Mutating a minibinder against a cytochrome c domain

The target is a cytochrome c domain-containing protein from Alphaproteobacteria.

Target sequence: MPEAFDVAQGEDLYIENCAACHGANLEGQPDWRSPGPNGVLPAPPHDETGHTWHHRDGVLFDYTKLGGDATLALQGVVFQSGMPGFGDQLSDAEIWNIIAYIKSTWPERQRAVQAERSAAQRQREGN

Starting binder: NKQEIRIKAFKEIKKILKKNPSLKKYQESTLERFAEDGSFSANEFIDIMVKVFSKVTKISDEDLREGLIYFFANYMQ

Co-folded model of the target and the binder:
């Protein structure tokens, strides 16, 4: 994650690109833990009730840029995800600003856990 | 149809987890451990959980793997 980002732009981009599925209040869709009738998982919350804060920055970025299908394929999983990739529509900086906005909504504890996991991954890669 | 198999297996696994809170906690902590470790692999999660579930259900290992993909994907989203 870059050291400089724009949370206000991130909020605008989230409302424009993400909120229709993930909710204007980051609440996600009903029954998001189970597939719908077509076998596609509903959009999860991005607040503290979901799993977004469990994951390192790289994972959050890959999901947003590449979409669910491609990100899960990097893990060796063939899966039809309902999460589209935004790399053709948004710059890397814009994607990071969305992530920064989402993080700004989290309670301090969740934000700290996620930051610790991201820092540990960067340290492993940096060596 | 692989998606129909996945949905059926997912529902059976969900039913088992609802009846077995300690197994549900084990699955959740397994996912969290891999997230913390930074070396997380879908195949590692699935392999671990297939061995545990095969002891408590008649669902085939192959079908268990398909159902467990939904739980992995849900966690990653």
């Amino acid at each position: 994650m870059p050291e400089a980002f724009d949370v206000a732009q991130g909020e605008d981009l989230y409302i424009e690109n993400c909120a229709a599925c993930h909710g204007a209040n980051l609440e996600g869709q009903p029954d998001w833990r189970s597939p719908g009738p077509n076998g596609v998982l509903p959009a999860p919350p991005h607040d503290e009730t979901g799993h977004t804060w469990h994951h390192r920055d790289g994972v959050l970025f890959d999901y947003t840029k590449l979409g669910g299908d491609a990100t899960l394929a990097l893990q060796g999983v063939v899966f039809q995800s309902g999460m589209p990739g935004f790399g053709d529509q948004l710059s890397d900086a814009e994607i990071w600003n969305i992530i920064a906005y989402i993080k700004s909504t989290w309670p301090e504890r969740q934000r700290a856990v996620q930051a610790e996991r991201s820092a540990a991954q960067r340290q492993r890669e940096g060596n | 149809n692989k998606q129909e198999i996945r949905i059926k297996a997912f529902k059976e696994i969900k039913k088992i987890l609802k009846k077995n809170p300690s197994l549900k906690k084990y699955q959740e902590s397994t996912l969290e451990r891999f997230a913390e470790d930074g070396s997380f692999s879908a195949n590692e999660f699935i392999d671990i959980m297939v061995k545990v579930f095969s002891k408590v259900t008649k669902i085939s290992d192959e079908d268990l793997r398909e159902g467990l993909i939904y739980f992995f994907a849900n966690y990653m989203q």

All structures and binding effects here are predicted by computation, and none is an experimental finding.

1. How does Y70->I + N74->D + Q77->A compare in predicted affinity with the incumbent, the best design so far and at present the starting binder? Result: It matches closely and is not kept. In helix 4, Y70 lies against the target's P35, G39, L41 and F79, whereas I70 reaches only P35. D74 trades a hydrogen bond to the target's W32 backbone for a salt bridge with R33. At the binder's tip, A77 keeps only the target's P44, losing L41, P42 and Y63. The salt bridge may offset these losses.

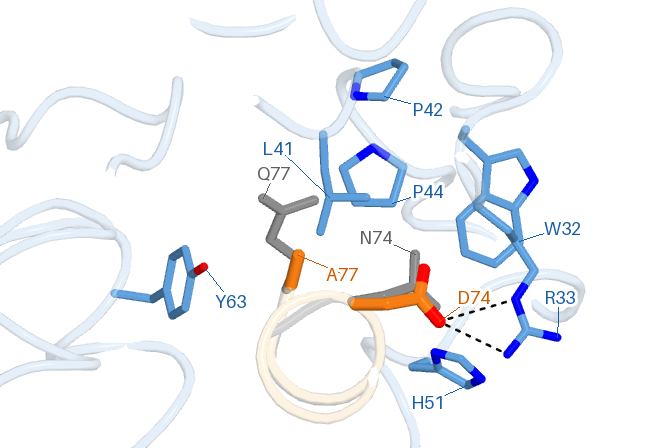
Q77->A and N74->D near the target's W32, R33, P42 and P44, with old side chains gray, new ones orange and target residues blue. In every panel, a dashed line is a polar contact in that particular model; some don't hold up in repeat predictions, and the text doesn't count them.

2. Does predicted binding get worse or better with F10->I + Y70->L + M76->Y? Result: Worse, most likely, and the incumbent stays. No reliable placement emerges, so only the old contacts are known. F10 in helix 1 and Y70 both rest on the target's P35, and M76 lies against its Y63 and L72. Removing both rings from the proline may hurt, as may crowding at position 76.

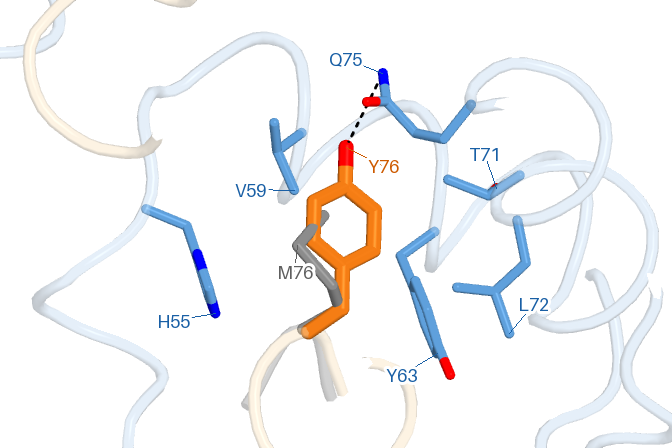
M76->Y beside the target's H55, Y63 and L72.

3. True or false: K14->S + K58->G + Y75->F is predicted to bind less tightly than the incumbent. Result: False; modelled binding is roughly equal, and nothing is carried forward. S14 loses the lysine's hydrogen bond to the target's S34, while loop position 58 makes no lasting contact either way. F75 still nestles against the target's H51, H54 and H55. Its hydrogen bond to H54 goes with the hydroxyl, but the binder's E32 picks one up and also pairs with the target's R117, which may compensate.

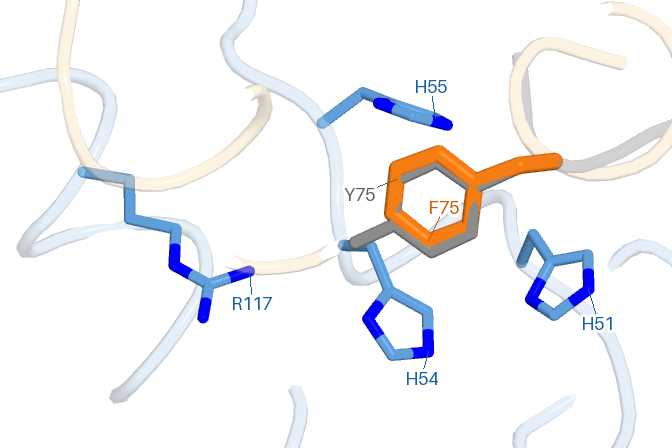
Y75->F among the target's H51, H54 and H55.

4. Consider K2->R + R6->M + Y75->F. Does it raise, lower or preserve predicted binding? Result: It raises it, and this design becomes the incumbent. In helix 1, R2 takes over the hydrogen bond that R6 made to the target's V78 backbone, and M6 adds a nonpolar contact with the target's F79. F75 stays against the histidines, and the binder's E32 again bonds to the target's H54. Since F75 also appears in the neutral design 3, the helix 1 pair is the likelier source of the gain.

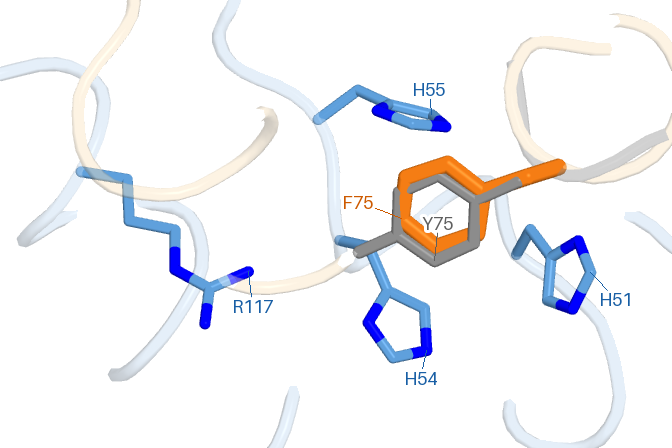
Y75->F with the target's H51, H54, H55 and R117.

5. How does F10->L + A42->L + Y70->E compare with the incumbent in predicted affinity? Result: It falls far short and is dropped. The model cannot settle on a complex. In the incumbent, F10 and Y70 cover the target's P35, Y70 also reaches L41 and F79, and the small A42 of helix 3 meets the target's Q75. A glutamate would put charge on a largely nonpolar patch, though either leucine could share the blame.

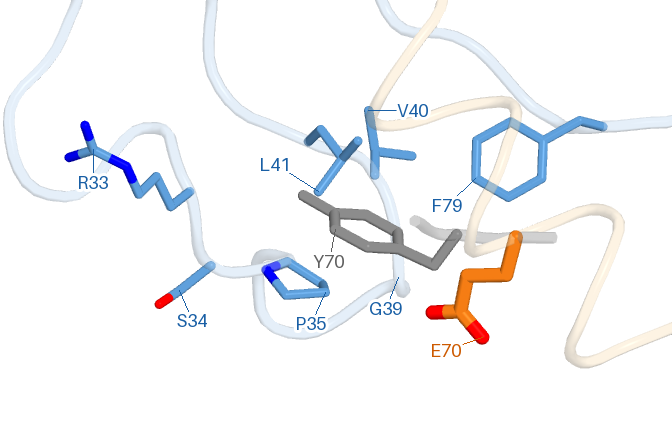
Y70->E near the target's S34, P35, L41 and F79.

6. Does predicted binding get worse or better with I46->F + N74->I? Result: Better, most likely, and both mutations pass into a new incumbent. I46 in helix 3 has no regular contact, but the longer F46 reaches the target's V77. I74 gives up hydrogen bonds to the target's W32 and H51 and instead lies against W32, R33 and L41. Both mutations plausibly bury more nonpolar surface, and their shares cannot be separated.

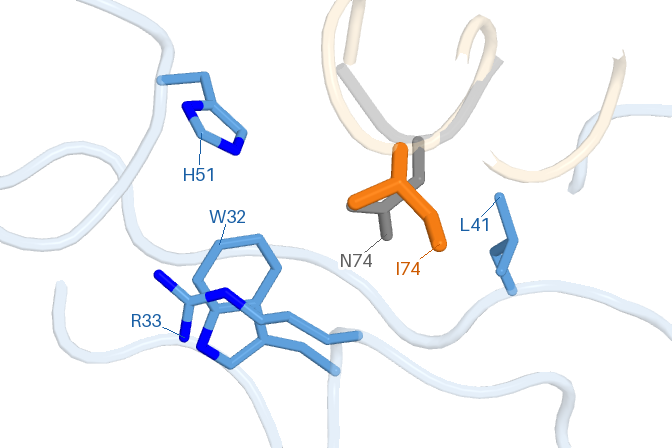
N74->I beside the target's W32, R33 and L41.

7. True or false: I7->V + E36->K + F75->Y is predicted to bind less tightly than the incumbent. Result: True, so it is set aside. Position 7 only grazes the target's G39 with either residue. In helix 2, K36 replaces a salt bridge to the target's R117 with a like charge near R56 and R117. Y75 regains its hydrogen bond to the target's H54, while the binder's E32 loses both H54 and R117. Charge repulsion and the displacement of E32 are both plausible costs.

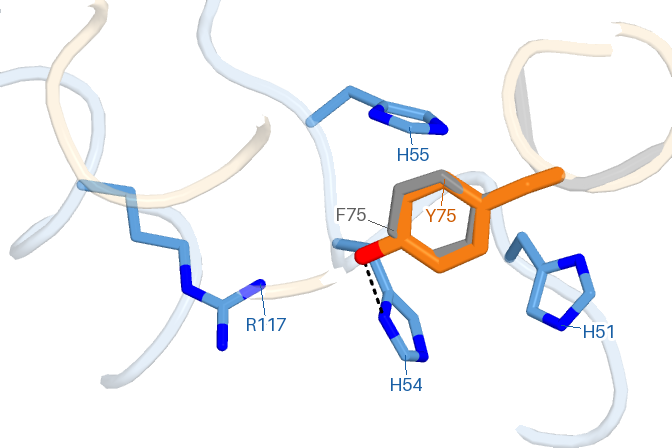
F75->Y with the target's H51, H54, H55 and R117.

8. Consider Q3->L + F10->Q + E36->A. Does it raise, lower or preserve predicted binding? Result: It lowers it, and the incumbent holds. L3 cannot make the glutamine's hydrogen bond to the target's N38 backbone. Q10 still meets the target's P35, but an amide is probably a poorer partner for proline than an aromatic ring. A36 touches the target's R117 without the salt bridge. Any of these losses could contribute.

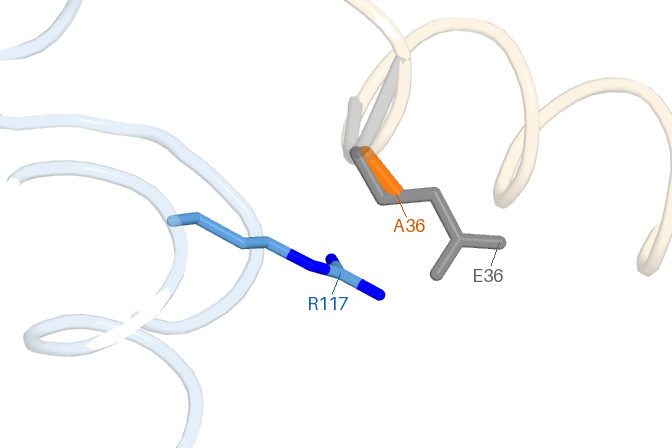
E36->A next to the target's R117.

9. How does E36->A + D63->N + A73->V compare with the incumbent in predicted affinity? Result: It outperforms the incumbent and replaces it, with all three mutations kept. In helix 4, A73 touches only the target's F79, whereas V73 also reaches L41 and L72. Filling that hydrophobic pocket is the likeliest explanation, since N63 stays clear of the target and A36 merely brushes its R117 and R124. Giving up the salt bridge at 36 is evidently affordable here, which points to the helix 1 mutations in design 8.

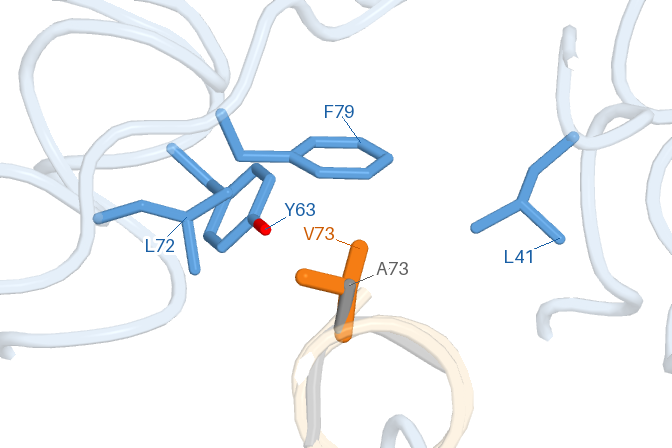
A73->V among the target's L41, Y63, L72 and F79.

10. Does predicted binding get worse or better with I7->V + A36->L + Y70->L? Result: Worse, most likely, so it is not adopted. V7 now meets the target's P35, and L36 its R117. L70 keeps the target's P35, L41 and F79 but cannot make the tyrosine's hydrogen bond to the G39 backbone. The binder's Q3 and K14 also lose their bonds to the target's N38 and S34. A looser hold on this loop may be the cost, although design 1 tolerates I70 in a different setting.

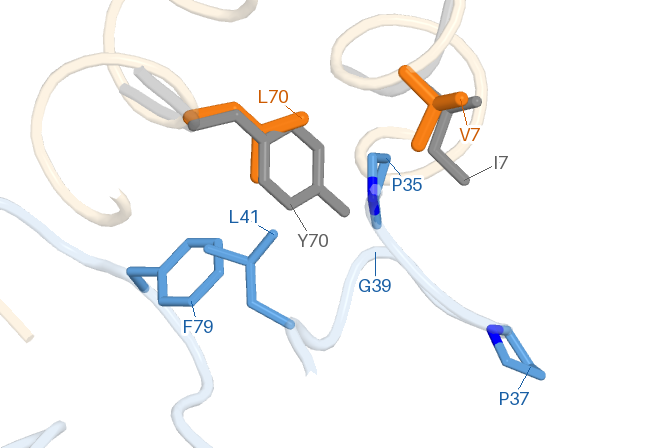
Y70->L and I7->V near the target's P35, G39, L41 and F79.

11. True or false: F72->Y + I74->L is predicted to bind less tightly than the incumbent. Result: True, and the incumbent remains. L74 touches the same target residues as isoleucine. Y72 stays against the target's L72 and V77 and turns a nonpolar contact with Q75 into a hydrogen bond. However, the binder's F34 loses the target's Q75, M76 loses L72, and K14 loses S34. The added hydroxyl may disturb more than it contributes.

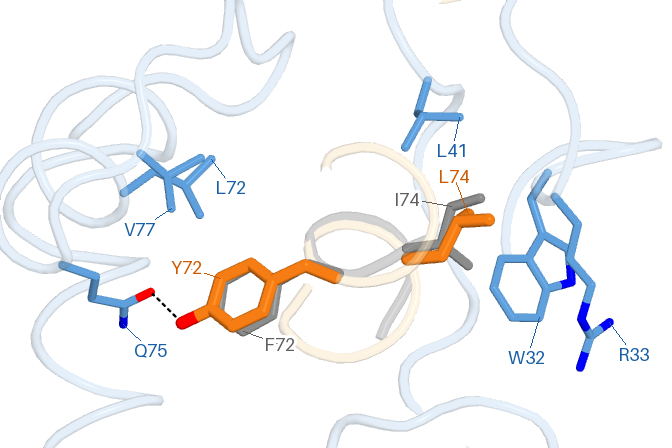
I74->L and F72->Y with the target's W32, R33, L41, L72, Q75 and V77.

12. Consider R2->K + Q3->W + V73->R. Does it raise, lower or preserve predicted binding? Result: It lowers it sharply, and the design is discarded. No dependable binding mode is found. The mutations remove the residues that bond to the target's V78 and N38 backbones, and put a long, charged side chain where valine fits among the target's L41, L72 and F79. That last mismatch seems the most severe, but it is not tested alone.

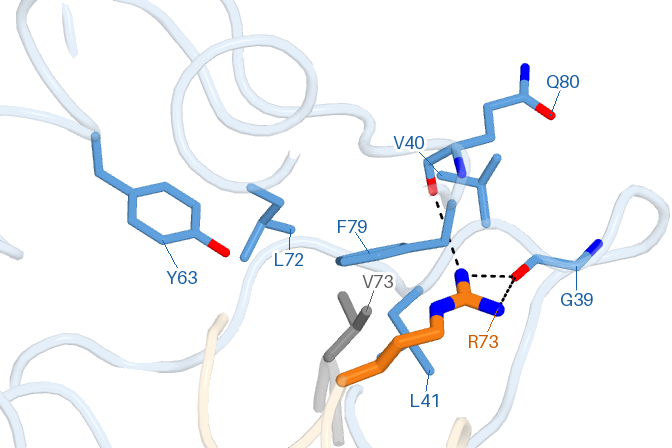
V73->R among the target's L41, Y63, L72 and F79.

13. How does E12->K + A36->E + I74->N compare with the incumbent in predicted affinity? Result: It falls short and is not kept. Position 12 stays out of the interface. E36 restores the salt bridge to the target's R117, and N74 restores the hydrogen bond to its W32 backbone but loses L41. The restored polar bonds do not rescue the design, which suggests that isoleucine's nonpolar fit is worth more.

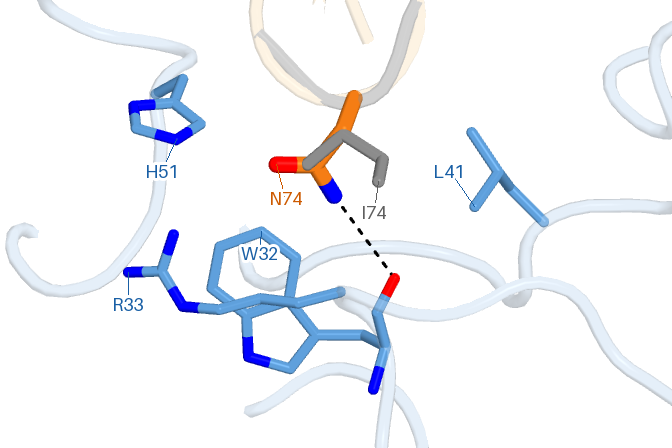
I74->N beside the target's W32, R33 and L41.

14. Does predicted binding get worse or better with F72->Y + I74->V? Result: Worse, most likely, leaving the incumbent in place. V74 retains the target's W32, R33 and L41. As in design 11, Y72 bonds to the target's Q75, while the binder's F34 and M76 lose Q75 and L72 respectively. The repetition casts suspicion on tyrosine, although both designs also replace I74.

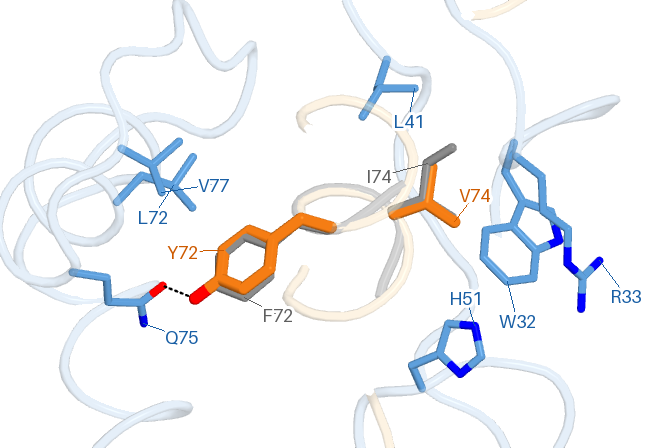
I74->V and F72->Y with the target's W32, R33, L41, L72, Q75 and V77.

15. True or false: G38->D + V73->Y is predicted to bind less tightly than the incumbent. Result: True, by a wide margin, and it is dropped. D38, in a binder loop, gains a salt bridge to the target's R124. Y73 keeps the valine's partners and adds hydrogen bonds to the target's Y63 and S81. Yet the binder's M76 loses the target's Y63 and L72, and Q77 loses its bond to P42. The large ring probably pushes the binder's tip out of place, though losing glycine could also strain the loop.

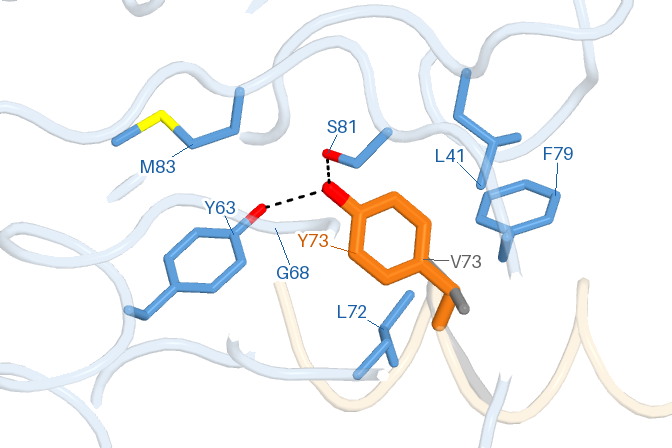
V73->Y among the target's L41, Y63, L72, F79 and S81.

16. Consider R2->H + A42->T + R65->D. Does it raise, lower or preserve predicted binding? Result: It lowers it greatly, so the incumbent stands. The binder's position is too uncertain to read new contacts. Histidine may be too short to replace R2 at the target's V78 backbone. A42 and R65 only skim the target's Q75 and G76, so the old contacts do not explain so large a fall.

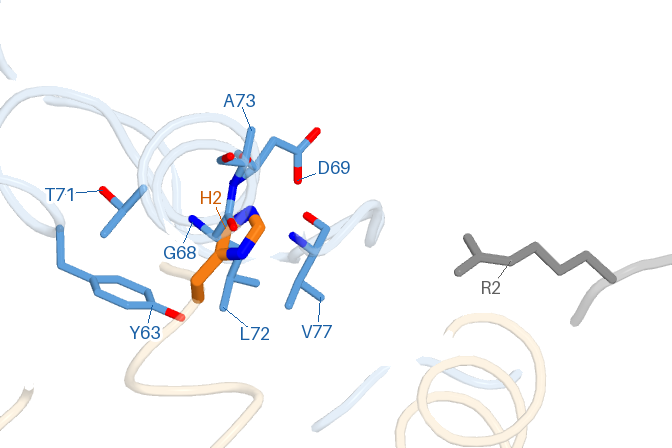
R2->H, overlaid on the incumbent's pose, near the target's Y63, L72 and V77.

17. How does Q3->R + F10->L + F75->W compare with the incumbent in predicted affinity? Result: It falls far short and is set aside. R3 loses the hydrogen bond to the target's N38, and L10 keeps the target's P35 but not S34. W75 meets the same histidines as phenylalanine, but the binder's Q77 and K14 lose their bonds to the target's P42 and S34. A weaker helix 1 contact and an oversized ring at 75 may both contribute.

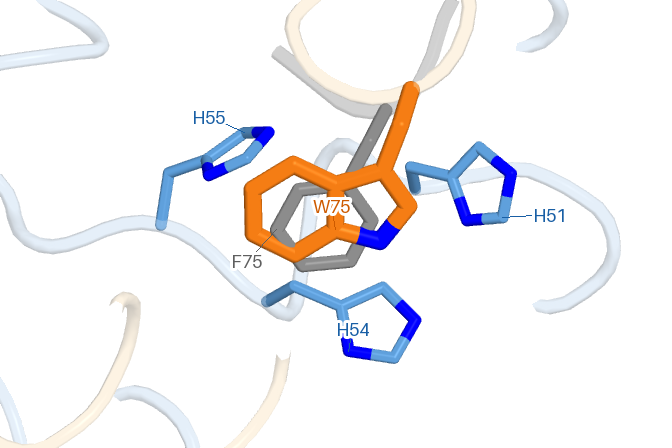
F75->W against the target's H51, H54 and H55.

18. Does predicted binding get worse or better with A42->D + F72->R? Result: Much worse, most likely, and it is not adopted. The model offers no trustworthy complex. F72 lies against the target's L72, Q75 and V77, and A42 sits at the edge of Q75. Placing charges on this mostly nonpolar patch is probably costly.

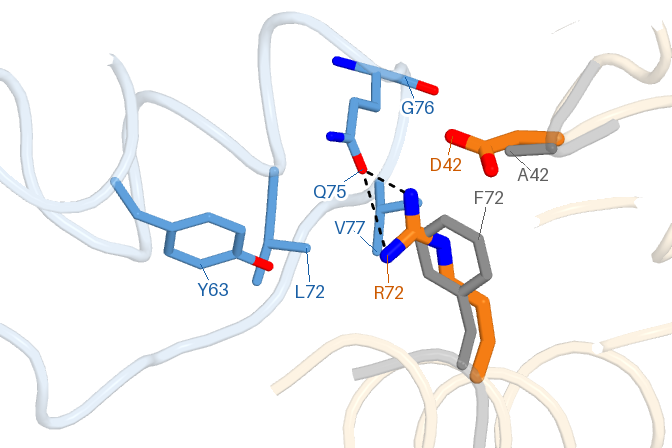
F72->R and A42->D near the target's L72, Q75 and V77.

The best design overall is design 9, predicted to bind far better than the starting binder and modelled with a confident interface. It carries K2->R + R6->M + E36->A + I46->F + D63->N + A73->V + N74->I + Y75->F.

Final binder: NRQEIMIKAFKEIKKILKKNPSLKKYQESTLERFAADGSFSANEFFDIMVKVFSKVTKISDENLREGLIYFFVIFMQ

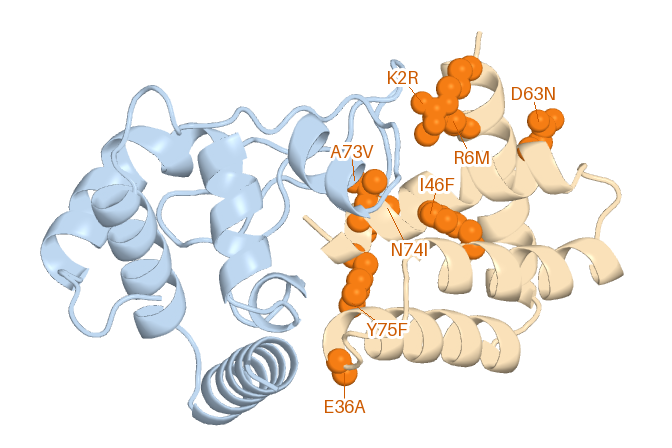
The final complex, with the target pale blue, the binder pale orange and side chains that differ from the start as orange spheres.

The predictions favor a closely fitted, largely nonpolar end to helix 4, though every preference is inferred from grouped mutations. The binder's V73 fills the pocket between the target's L41, L72 and F79, I74 covers the target's W32, R33 and L41, and F75 sits against its histidines. The binder's F72, F46 and I69 gather around the target's V77. Y70 bridges the target's P35 and F79 and bonds to G39, while the binder's M76 and Q77 hold the tip against the target's Y63.

In helix 1, the predictions favor R2 and Q3 for hydrogen bonds to the target's backbone, M6 against the target's F79, and an aromatic F10 on its P35. In helix 2, E32 pairs with the target's H54 and R117, and a salt bridge from position 36 appears dispensable.

The predictions argue against charges at binder positions 70, 72 and 73, large side chains at 73, tyrosine at 72, tryptophan at 75 and anything larger than alanine at 42. Above all, they disfavor new hydrogen bonds or salt bridges that come at the expense of the nonpolar fit.